Designing a minibinder against a YbjN domain-containing protein

The target is a YbjN domain-containing protein from Actinomycetota.

Target sequence: MTRAPLAGEDAPRRLDQTIARWADQWPGTLLGVEHRDEPDGAGHHHWLIRLRGTERDTVTLWLSLRQRTVHVECELAPAPGERLEEVYRFCLARNRALREVHLALGPEDGLYLVAEVPAGEVTVERLDELVGATVASVDELYPTVMALGHGAWFRRRPPRP

Starting binder sequence: MKTVEEIIKEIKKKYGLDASFDEMMDGIDVYLKRNADKLTPELRAKVRKELVEKIIEIEKEKN

Predicted structure:
Amino acid sequence: MTRAPLAGEDAPRRLDQTIARWADQWPGTLLGVEHRDEPDGAGHHHWLIRLRGTERDTVTLWLSLRQRTVHVECELAPAPGERLEEVYRFCLARNRALREVHLALGPEDGLYLVAEVPAGEVTVERLDELVGATVASVDELYPTVMALGHGAWFRRRPPRP
Amino acid sequence: MKTVEEIIKEIKKKYGLDASFDEMMDGIDVYLKRNADKLTPELRAKVRKELVEKIIEIEKEKN
């Protein structure tokens, strides 16, 4: 496995342009893209891509440009409060079939869909694949993980018009 | 230095006082992105955890 090359000083601008071109081709469910020119406290540049979902009102991808890679993540569900074994078993079983993104625990035990891609490989086409896989995975997984891990309190309400 | 309660109030201004869980989670994502220059990844995770826990408490009181 070869280590990804450094992204380079122009990578934030190139990625911003790639995301803008992708957004022009995704007009149906895109709610917005947010980006700041300044990096975060750890030196990473971020983009937030917000899309309308079906089983969840909003699917939000957080993209972080690091030294060599773009980290893509979407919070799927809060840390489960009950039936933890059933939640984790479900996630592990479904992880086997996931290809573009995969399930992981965040540092707060939330369930996330994540991917790590070499920065130079993030084209409009690759981004479209990652976004599409994320949205499809949220729609497939969210109802079950919420029913198992938060069923004592979670009641899905119809989205606002 | 906003508190968890203050952040939740701001999110509810956007979605209304009866915002759904999904709407509140969207608001958290937007808040954290807009404040990313002030947060390390570790602090961002801690703030997210506190916000989510509070929202879950609120949702439990509705049921």

All the structures and effects described here are model predictions, and none has been checked by experiment.

Trial 1. We give the binder phenylalanine in place of Tyr15 and serine in place of Glu23, and predicted affinity rises. Both positions give up their hold on target Arg160, a backbone hydrogen bond from Tyr15 and a salt bridge from Glu23. Meanwhile, binder Asp29 gains a hydrogen bond to target Trp62, and binder Lys33 gains hydrogen bonding to target His46. The benefit may be indirect, and neither swap can claim it alone. This design becomes the parent.

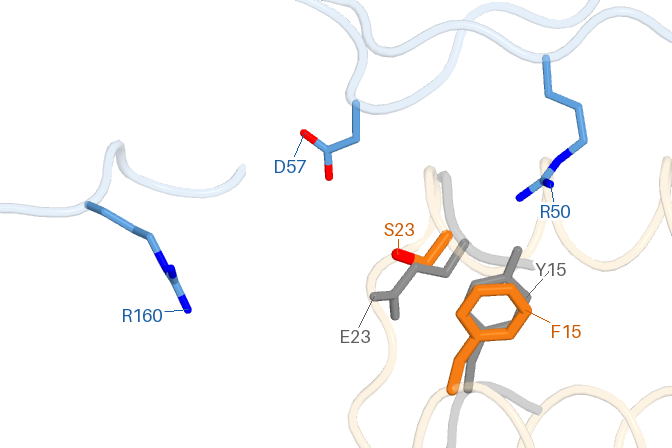
Phenylalanine in place of Tyr15 and serine in place of Glu23, with target Arg50, Asp57 and Arg160; close-ups show old side chains gray, new ones orange and target residues blue. Throughout, dashed lines are the polar contacts of just the one model drawn; the text counts only contacts that most of the models share.

Trial 2. Next come glutamine in place of Leu39 and leucine in place of Ala45. The predicted effect is strongly negative. The binder's loop loses its backbone hydrogen bond from position 39 to target Gly41, while Leu45 touches target Pro107 as alanine did. Binder hydrogen bonds to target Trp62 and His46 also disappear. Crowding at 45 or a disturbed loop could be responsible, and we keep the parent.

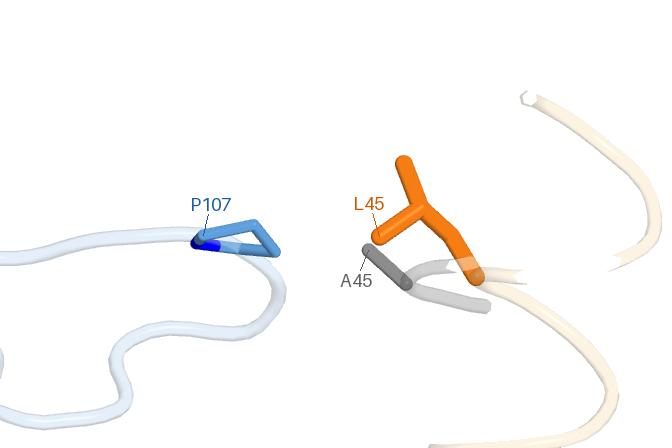
Leucine in place of Ala45, with target Pro107.

Trial 3. Glutamate in place of Ser23, together with phenylalanine in place of Lys33, is predicted to improve binding. The restored glutamate finds no lasting partner. Lys33 lay against the target's Glu34, His46, Leu48 and Trp62; the ring keeps those neighbors and adds His35, Arg36 and Trp47. Broad coverage of these strands plausibly outweighs the lost hydrogen bonds to His46, although the swaps are not tested separately. Binder Asp37 also recovers a salt bridge to target Arg36. Both swaps go into the new parent.

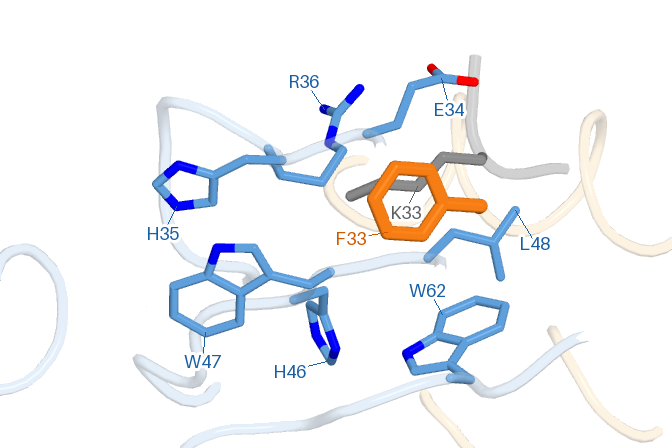
Phenylalanine in place of Lys33, with target Glu34, His35, Arg36, His46, Trp47, Leu48 and Trp62.

Trial 4. With arginine in place of Phe21 and valine in place of Ala45, predicted affinity falls sharply. Phe21, in the binder's second helix, sits among the target's Pro78, Met146, Trp153 and Phe154. Arginine retains only the aromatic partners and brings a positive charge near target Arg157, a likely poor fit for this hydrophobic patch. Val45 adds contact with target Glu108, but its bulk could also be a cost. The parent stays.

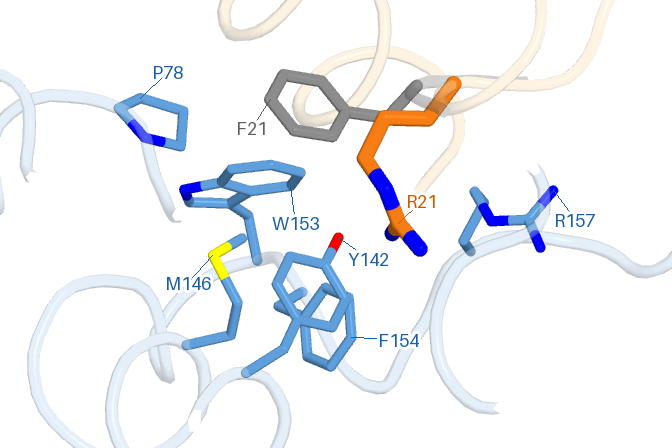
Arginine in place of Phe21, with target Pro78, Met146, Trp153, Phe154 and Arg157.

Trial 5. Glycine in place of Ala45 and glutamine in place of Lys60 leave predicted affinity essentially unchanged. Glycine lets go of target Pro107 and just grazes Glu108, while glutamine rests against target Trp153 as lysine did. Apparently neither the alanine's methyl group nor the lysine's charge is essential. We carry neither swap forward.

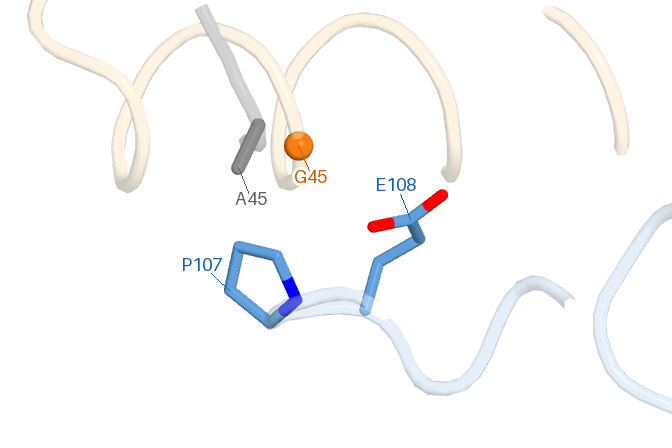
Glycine in place of Ala45, with target Pro107 and Glu108.

Trial 6. Tryptophan in place of Asp22, paired with tyrosine in place of Lys60, is computed to be very unfavorable. Asp22 hydrogen-bonds to target Tyr142 and to the backbone of target Asp57, despite the nearby like charge. Tryptophan keeps the Tyr142 bond and reaches target Phe154, but loses Asp57, and binder Phe21 slips off target Met146. Tyr60 adds contact with target Ala152. A large ring at 22 may disrupt the neighboring fit, and both swaps are dropped.

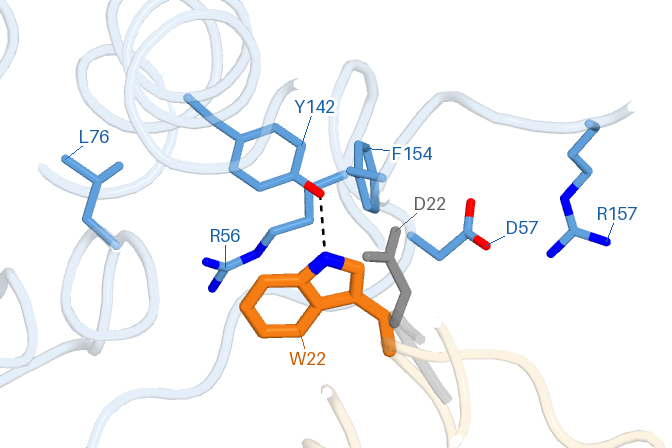
Tryptophan in place of Asp22, with target Arg56, Asp57, Tyr142 and Phe154.

Trial 7. Now we try leucine in place of Ile56 and phenylalanine in place of Glu59, and the predicted effect is negative. Both sit in the binder's third helix and still touch target Trp153. Leu56 also keeps target Pro78 and adds His150, but binder Val52 loses Pro78. The helix may sit less well, though the contacts offer no clear explanation. The parent stands.

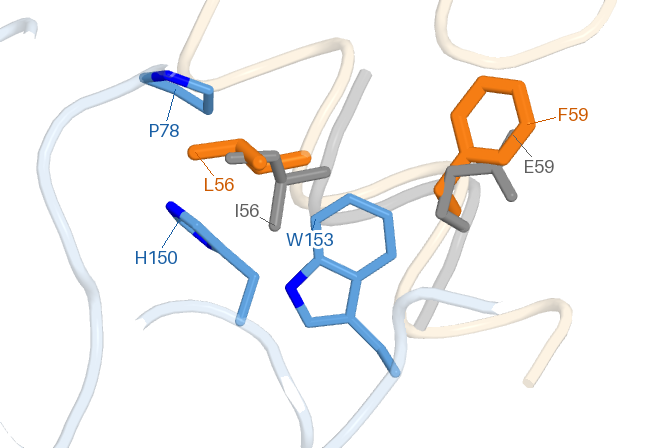
Leucine in place of Ile56 and phenylalanine in place of Glu59, with target Pro78, His150 and Trp153.

Trial 8. Leucine in place of Phe21 and leucine in place of Asp22 are predicted to impair binding severely. Leu21 touches the target's Trp153 and Phe154 but misses Pro78 and Met146, just as arginine did. Leu22 stays beside target Arg56 and Asp57 without the aspartate's hydrogen bonds. Hydrophobic character alone seems insufficient here, with the ring's reach and the polar bonds both lost. We discard the pair.

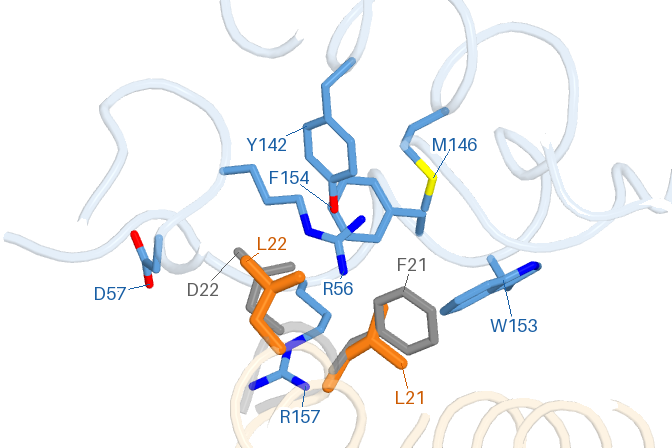
Leucine in place of both Phe21 and Asp22, with target Arg56, Asp57, Tyr142, Met146, Trp153 and Phe154.

Trial 9. With leucine in place of Arg44 and tyrosine in place of Lys49, the predicted effect is neutral. Leucine only brushes target Trp62, where arginine made fuller contact, and tyrosine takes over lysine's place against target Glu108. Binder Asp37 loses its salt bridge to target Arg36 as binder Arg48 gains one to target Glu75, so the changes may offset each other. The parent is retained.

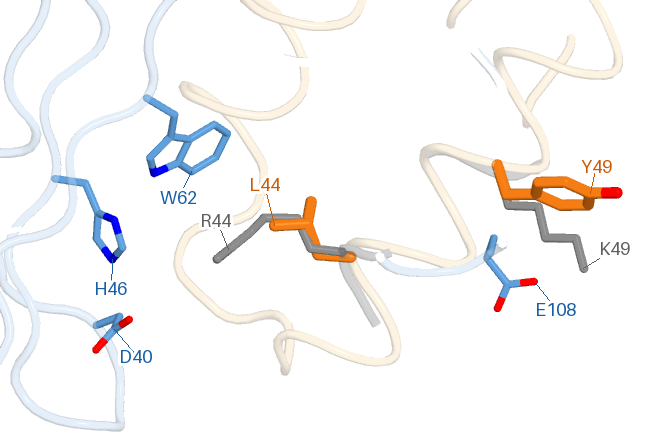
Leucine in place of Arg44 and tyrosine in place of Lys49, with target Trp62 and Glu108.

Trial 10. Isoleucine in place of Val30 comes with arginine in place of Phe33, and predicted affinity falls. Position 30 moves from target Arg50 to Leu48. Arg33 forms a salt bridge with target Glu73, but of the ring's partners it keeps only Trp62. The whole binder shifts, and its Asp26 loses the salt bridge to target Arg50. The new charge pair probably cannot repay these losses, so the parent stays.

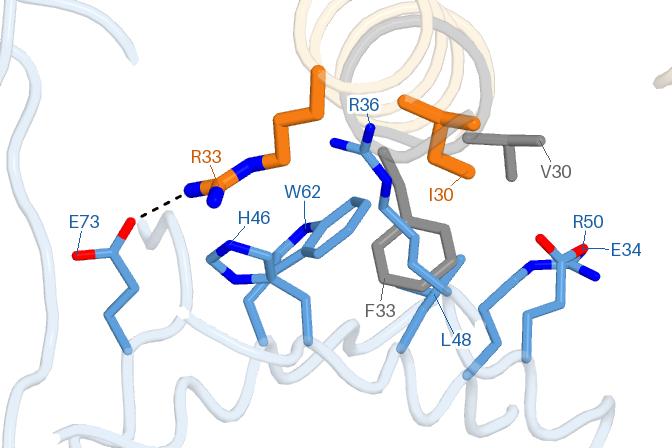
Isoleucine in place of Val30 and arginine in place of Phe33, with target Leu48, Arg50, Trp62 and Glu73.

Trial 11. For threonine in place of Val30 and proline in place of Phe33, the predicted effect is strongly negative. Threonine hardly reaches target Arg50, and proline trades the ring's broad footprint for a glancing touch on target Arg36. The binder shifts again, with its Leu32 and Ala36 leaving target Trp62. Proline lacks a backbone amide hydrogen and may also distort this helix. Neither swap is kept.

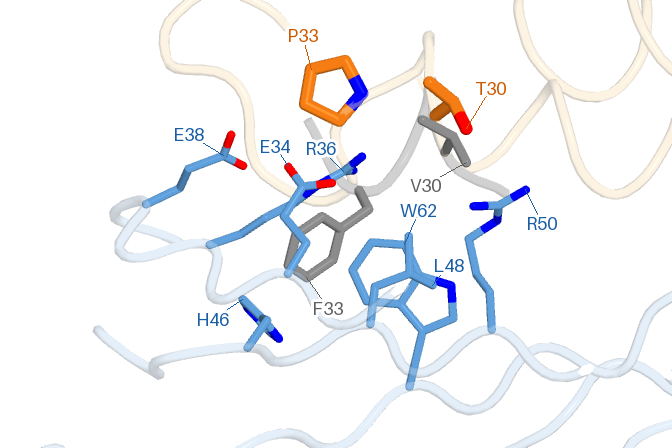
Threonine in place of Val30 and proline in place of Phe33, with target Arg36, Arg50 and Trp62.

Trial 12. Lysine in place of Arg34 and glycine in place of Lys49 make little difference to predicted affinity. Binder Lys34 keeps the backbone hydrogen bond to target Arg36 but loses the salt bridge to target Glu34. Gly49 is left with only faint contact to target Glu108. Both lost interactions look dispensable, perhaps because water competes for such charged groups. We stay with the parent.

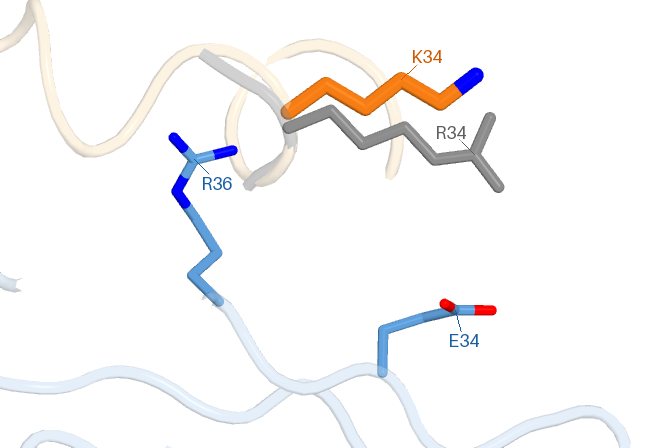
Lysine in place of Arg34, with target Glu34 and Arg36.

Trial 13. Leucine in place of Phe33, alongside lysine in place of Arg48, is computed to be about neutral. Leucine misses the target's Arg36 and Trp47 but still covers Glu34, His35, His46, Leu48 and Trp62. Binder Lys48 preserves the hydrogen bond to target Tyr112 and adds a salt bridge to target Glu75. Leucine may be an adequate substitute, or the lysine may be compensating for it. The parent is unchanged.

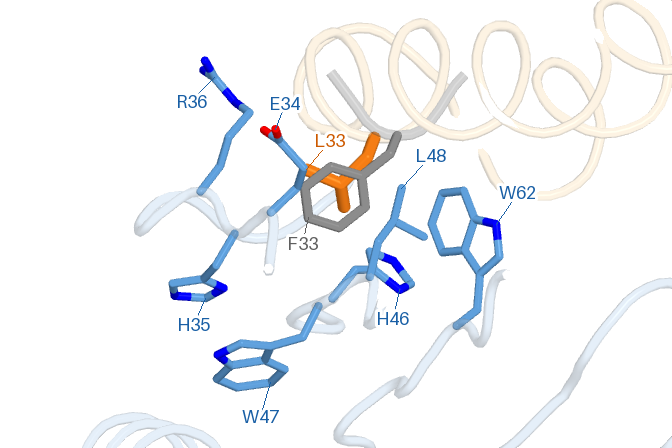
Leucine in place of Phe33, with target Glu34, His35, Arg36, His46, Trp47, Leu48 and Trp62.

Trial 14. Asparagine in place of Leu32 and threonine in place of Lys49 are predicted to impair binding. Leu32 leans on target Trp62, which the shorter, polar asparagine scarcely reaches. Thr49 maintains contact with target Glu108. Since position 49 accepted tyrosine and glycine in other pairs, suspicion falls on the loss of leucine. We set both swaps aside.

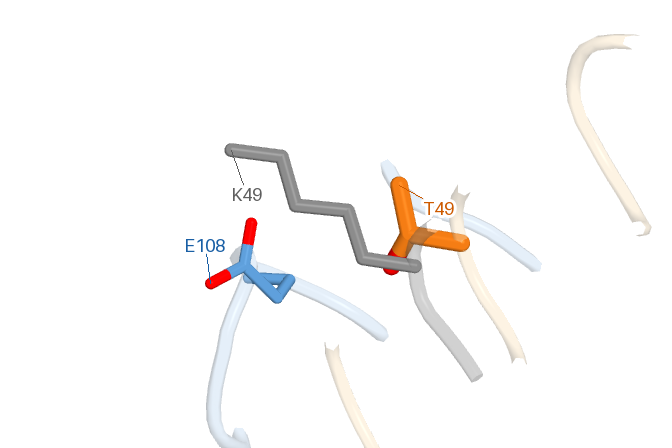
Threonine in place of Lys49, with target Glu108.

Trial 15. Methionine in place of Leu32, with arginine in place of Ile56, is computed to be unfavorable. Methionine still meets target Trp62. Arg56 keeps target Trp153 and hydrogen-bonds to the backbone of target Ala79, but gives up Pro78, and binder Arg48 loses its bond to target Tyr112. Either swap might fit less snugly than the branched side chain it replaces. The parent remains.

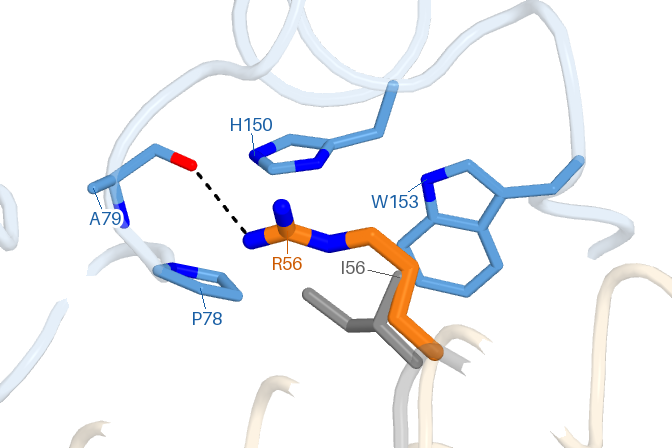
Arginine in place of Ile56, with target Pro78, Ala79 and Trp153.

Trial 16. With isoleucine in place of Phe33 and tyrosine in place of Arg48, predicted affinity falls steeply. Isoleucine touches only the target's Glu34 and Leu48, and binder Leu32 and Ala36 come away from target Trp62. Tyr48 lies against target Glu75 without the hydrogen bond to Tyr112. Branching close to the backbone may keep isoleucine from reaching as leucine does, though tyrosine could share the cost. Both are dropped.

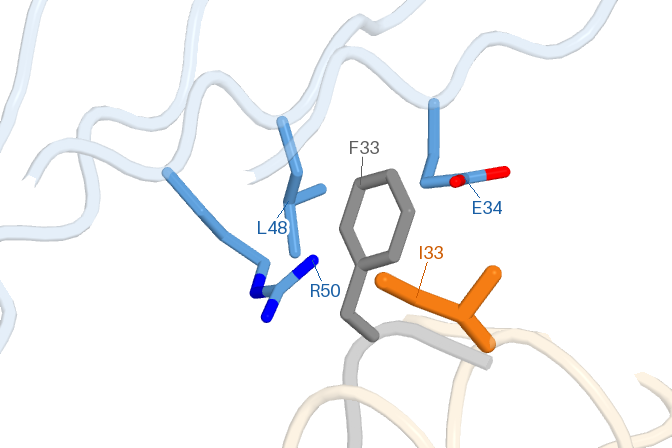
Isoleucine in place of Phe33, with target Glu34, Leu48 and Arg50, and the old binder overlaid on the new pose.

Trial 17. Valine in place of Leu32 and leucine in place of Phe33 are predicted to impair binding greatly. Val32 still touches target Trp62, but Leu33 misses the target's His35, Arg36 and Trp47, and binder Ala36 and Arg44 lose Trp62. Leu33 was tolerated in trial 13, which points to the valine, or to the absence of Lys48's help. The parent is kept.

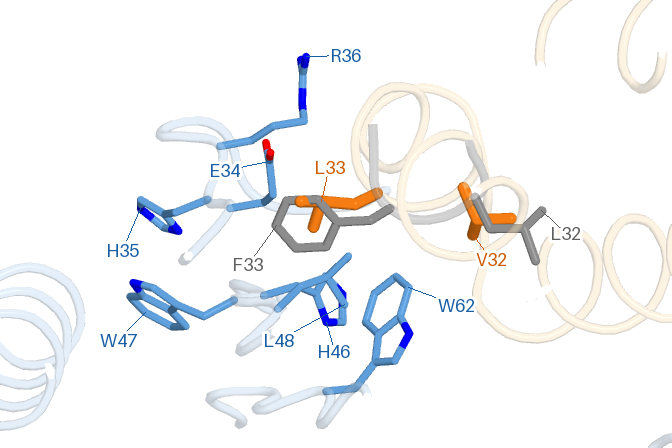
Valine in place of Leu32 and leucine in place of Phe33, with target Glu34, His35, Arg36, His46, Trp47, Leu48 and Trp62.

The best design overall comes from trial 3, with predicted affinity far above the start and a confidently modelled interface. Because Glu23 was restored, it differs only by phenylalanine in place of Tyr15 and phenylalanine in place of Lys33.

Final binder sequence: MKTVEEIIKEIKKKFGLDASFDEMMDGIDVYLFRNADKLTPELRAKVRKELVEKIIEIEKEKN

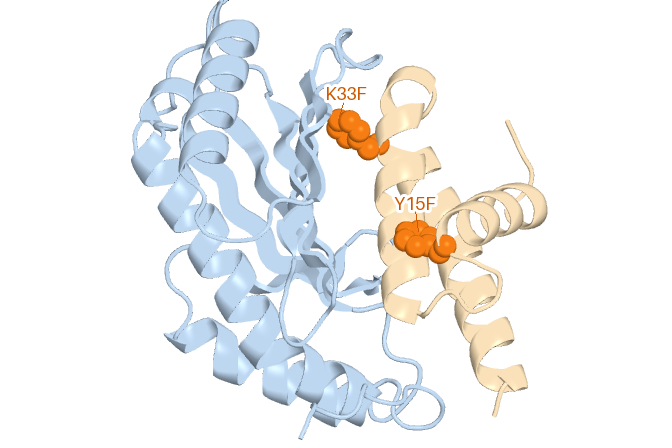
The whole final complex, with the target pale blue, the binder pale orange and the side chains that differ from the start as orange spheres.

So what does this target want? With swaps always made in pairs, each preference is an inference, but the predictions favor a binder anchored on two hydrophobic patches. On the target strands around Leu48 and Trp62, they favor phenylalanine at binder position 33, with leucine a possible substitute, supported by Leu32 and Val30. On the target's Pro78, Met146, Trp153 and Phe154, they favor the binder's Phe21, with Ile56 alongside.

Among polar contacts, the favored design keeps binder Asp22 bonded to target Tyr142 and the Asp57 backbone, binder Asp26 paired with target Arg50, and a basic side chain at binder position 48 reaching target Tyr112. Binder position 45 seems best kept small, while 34, 44 and 49 look tolerant. The predictions discourage arginine at 21, 33 or 56, proline or isoleucine at 33, hydrophobic replacements for Asp22, and shorter side chains at 32.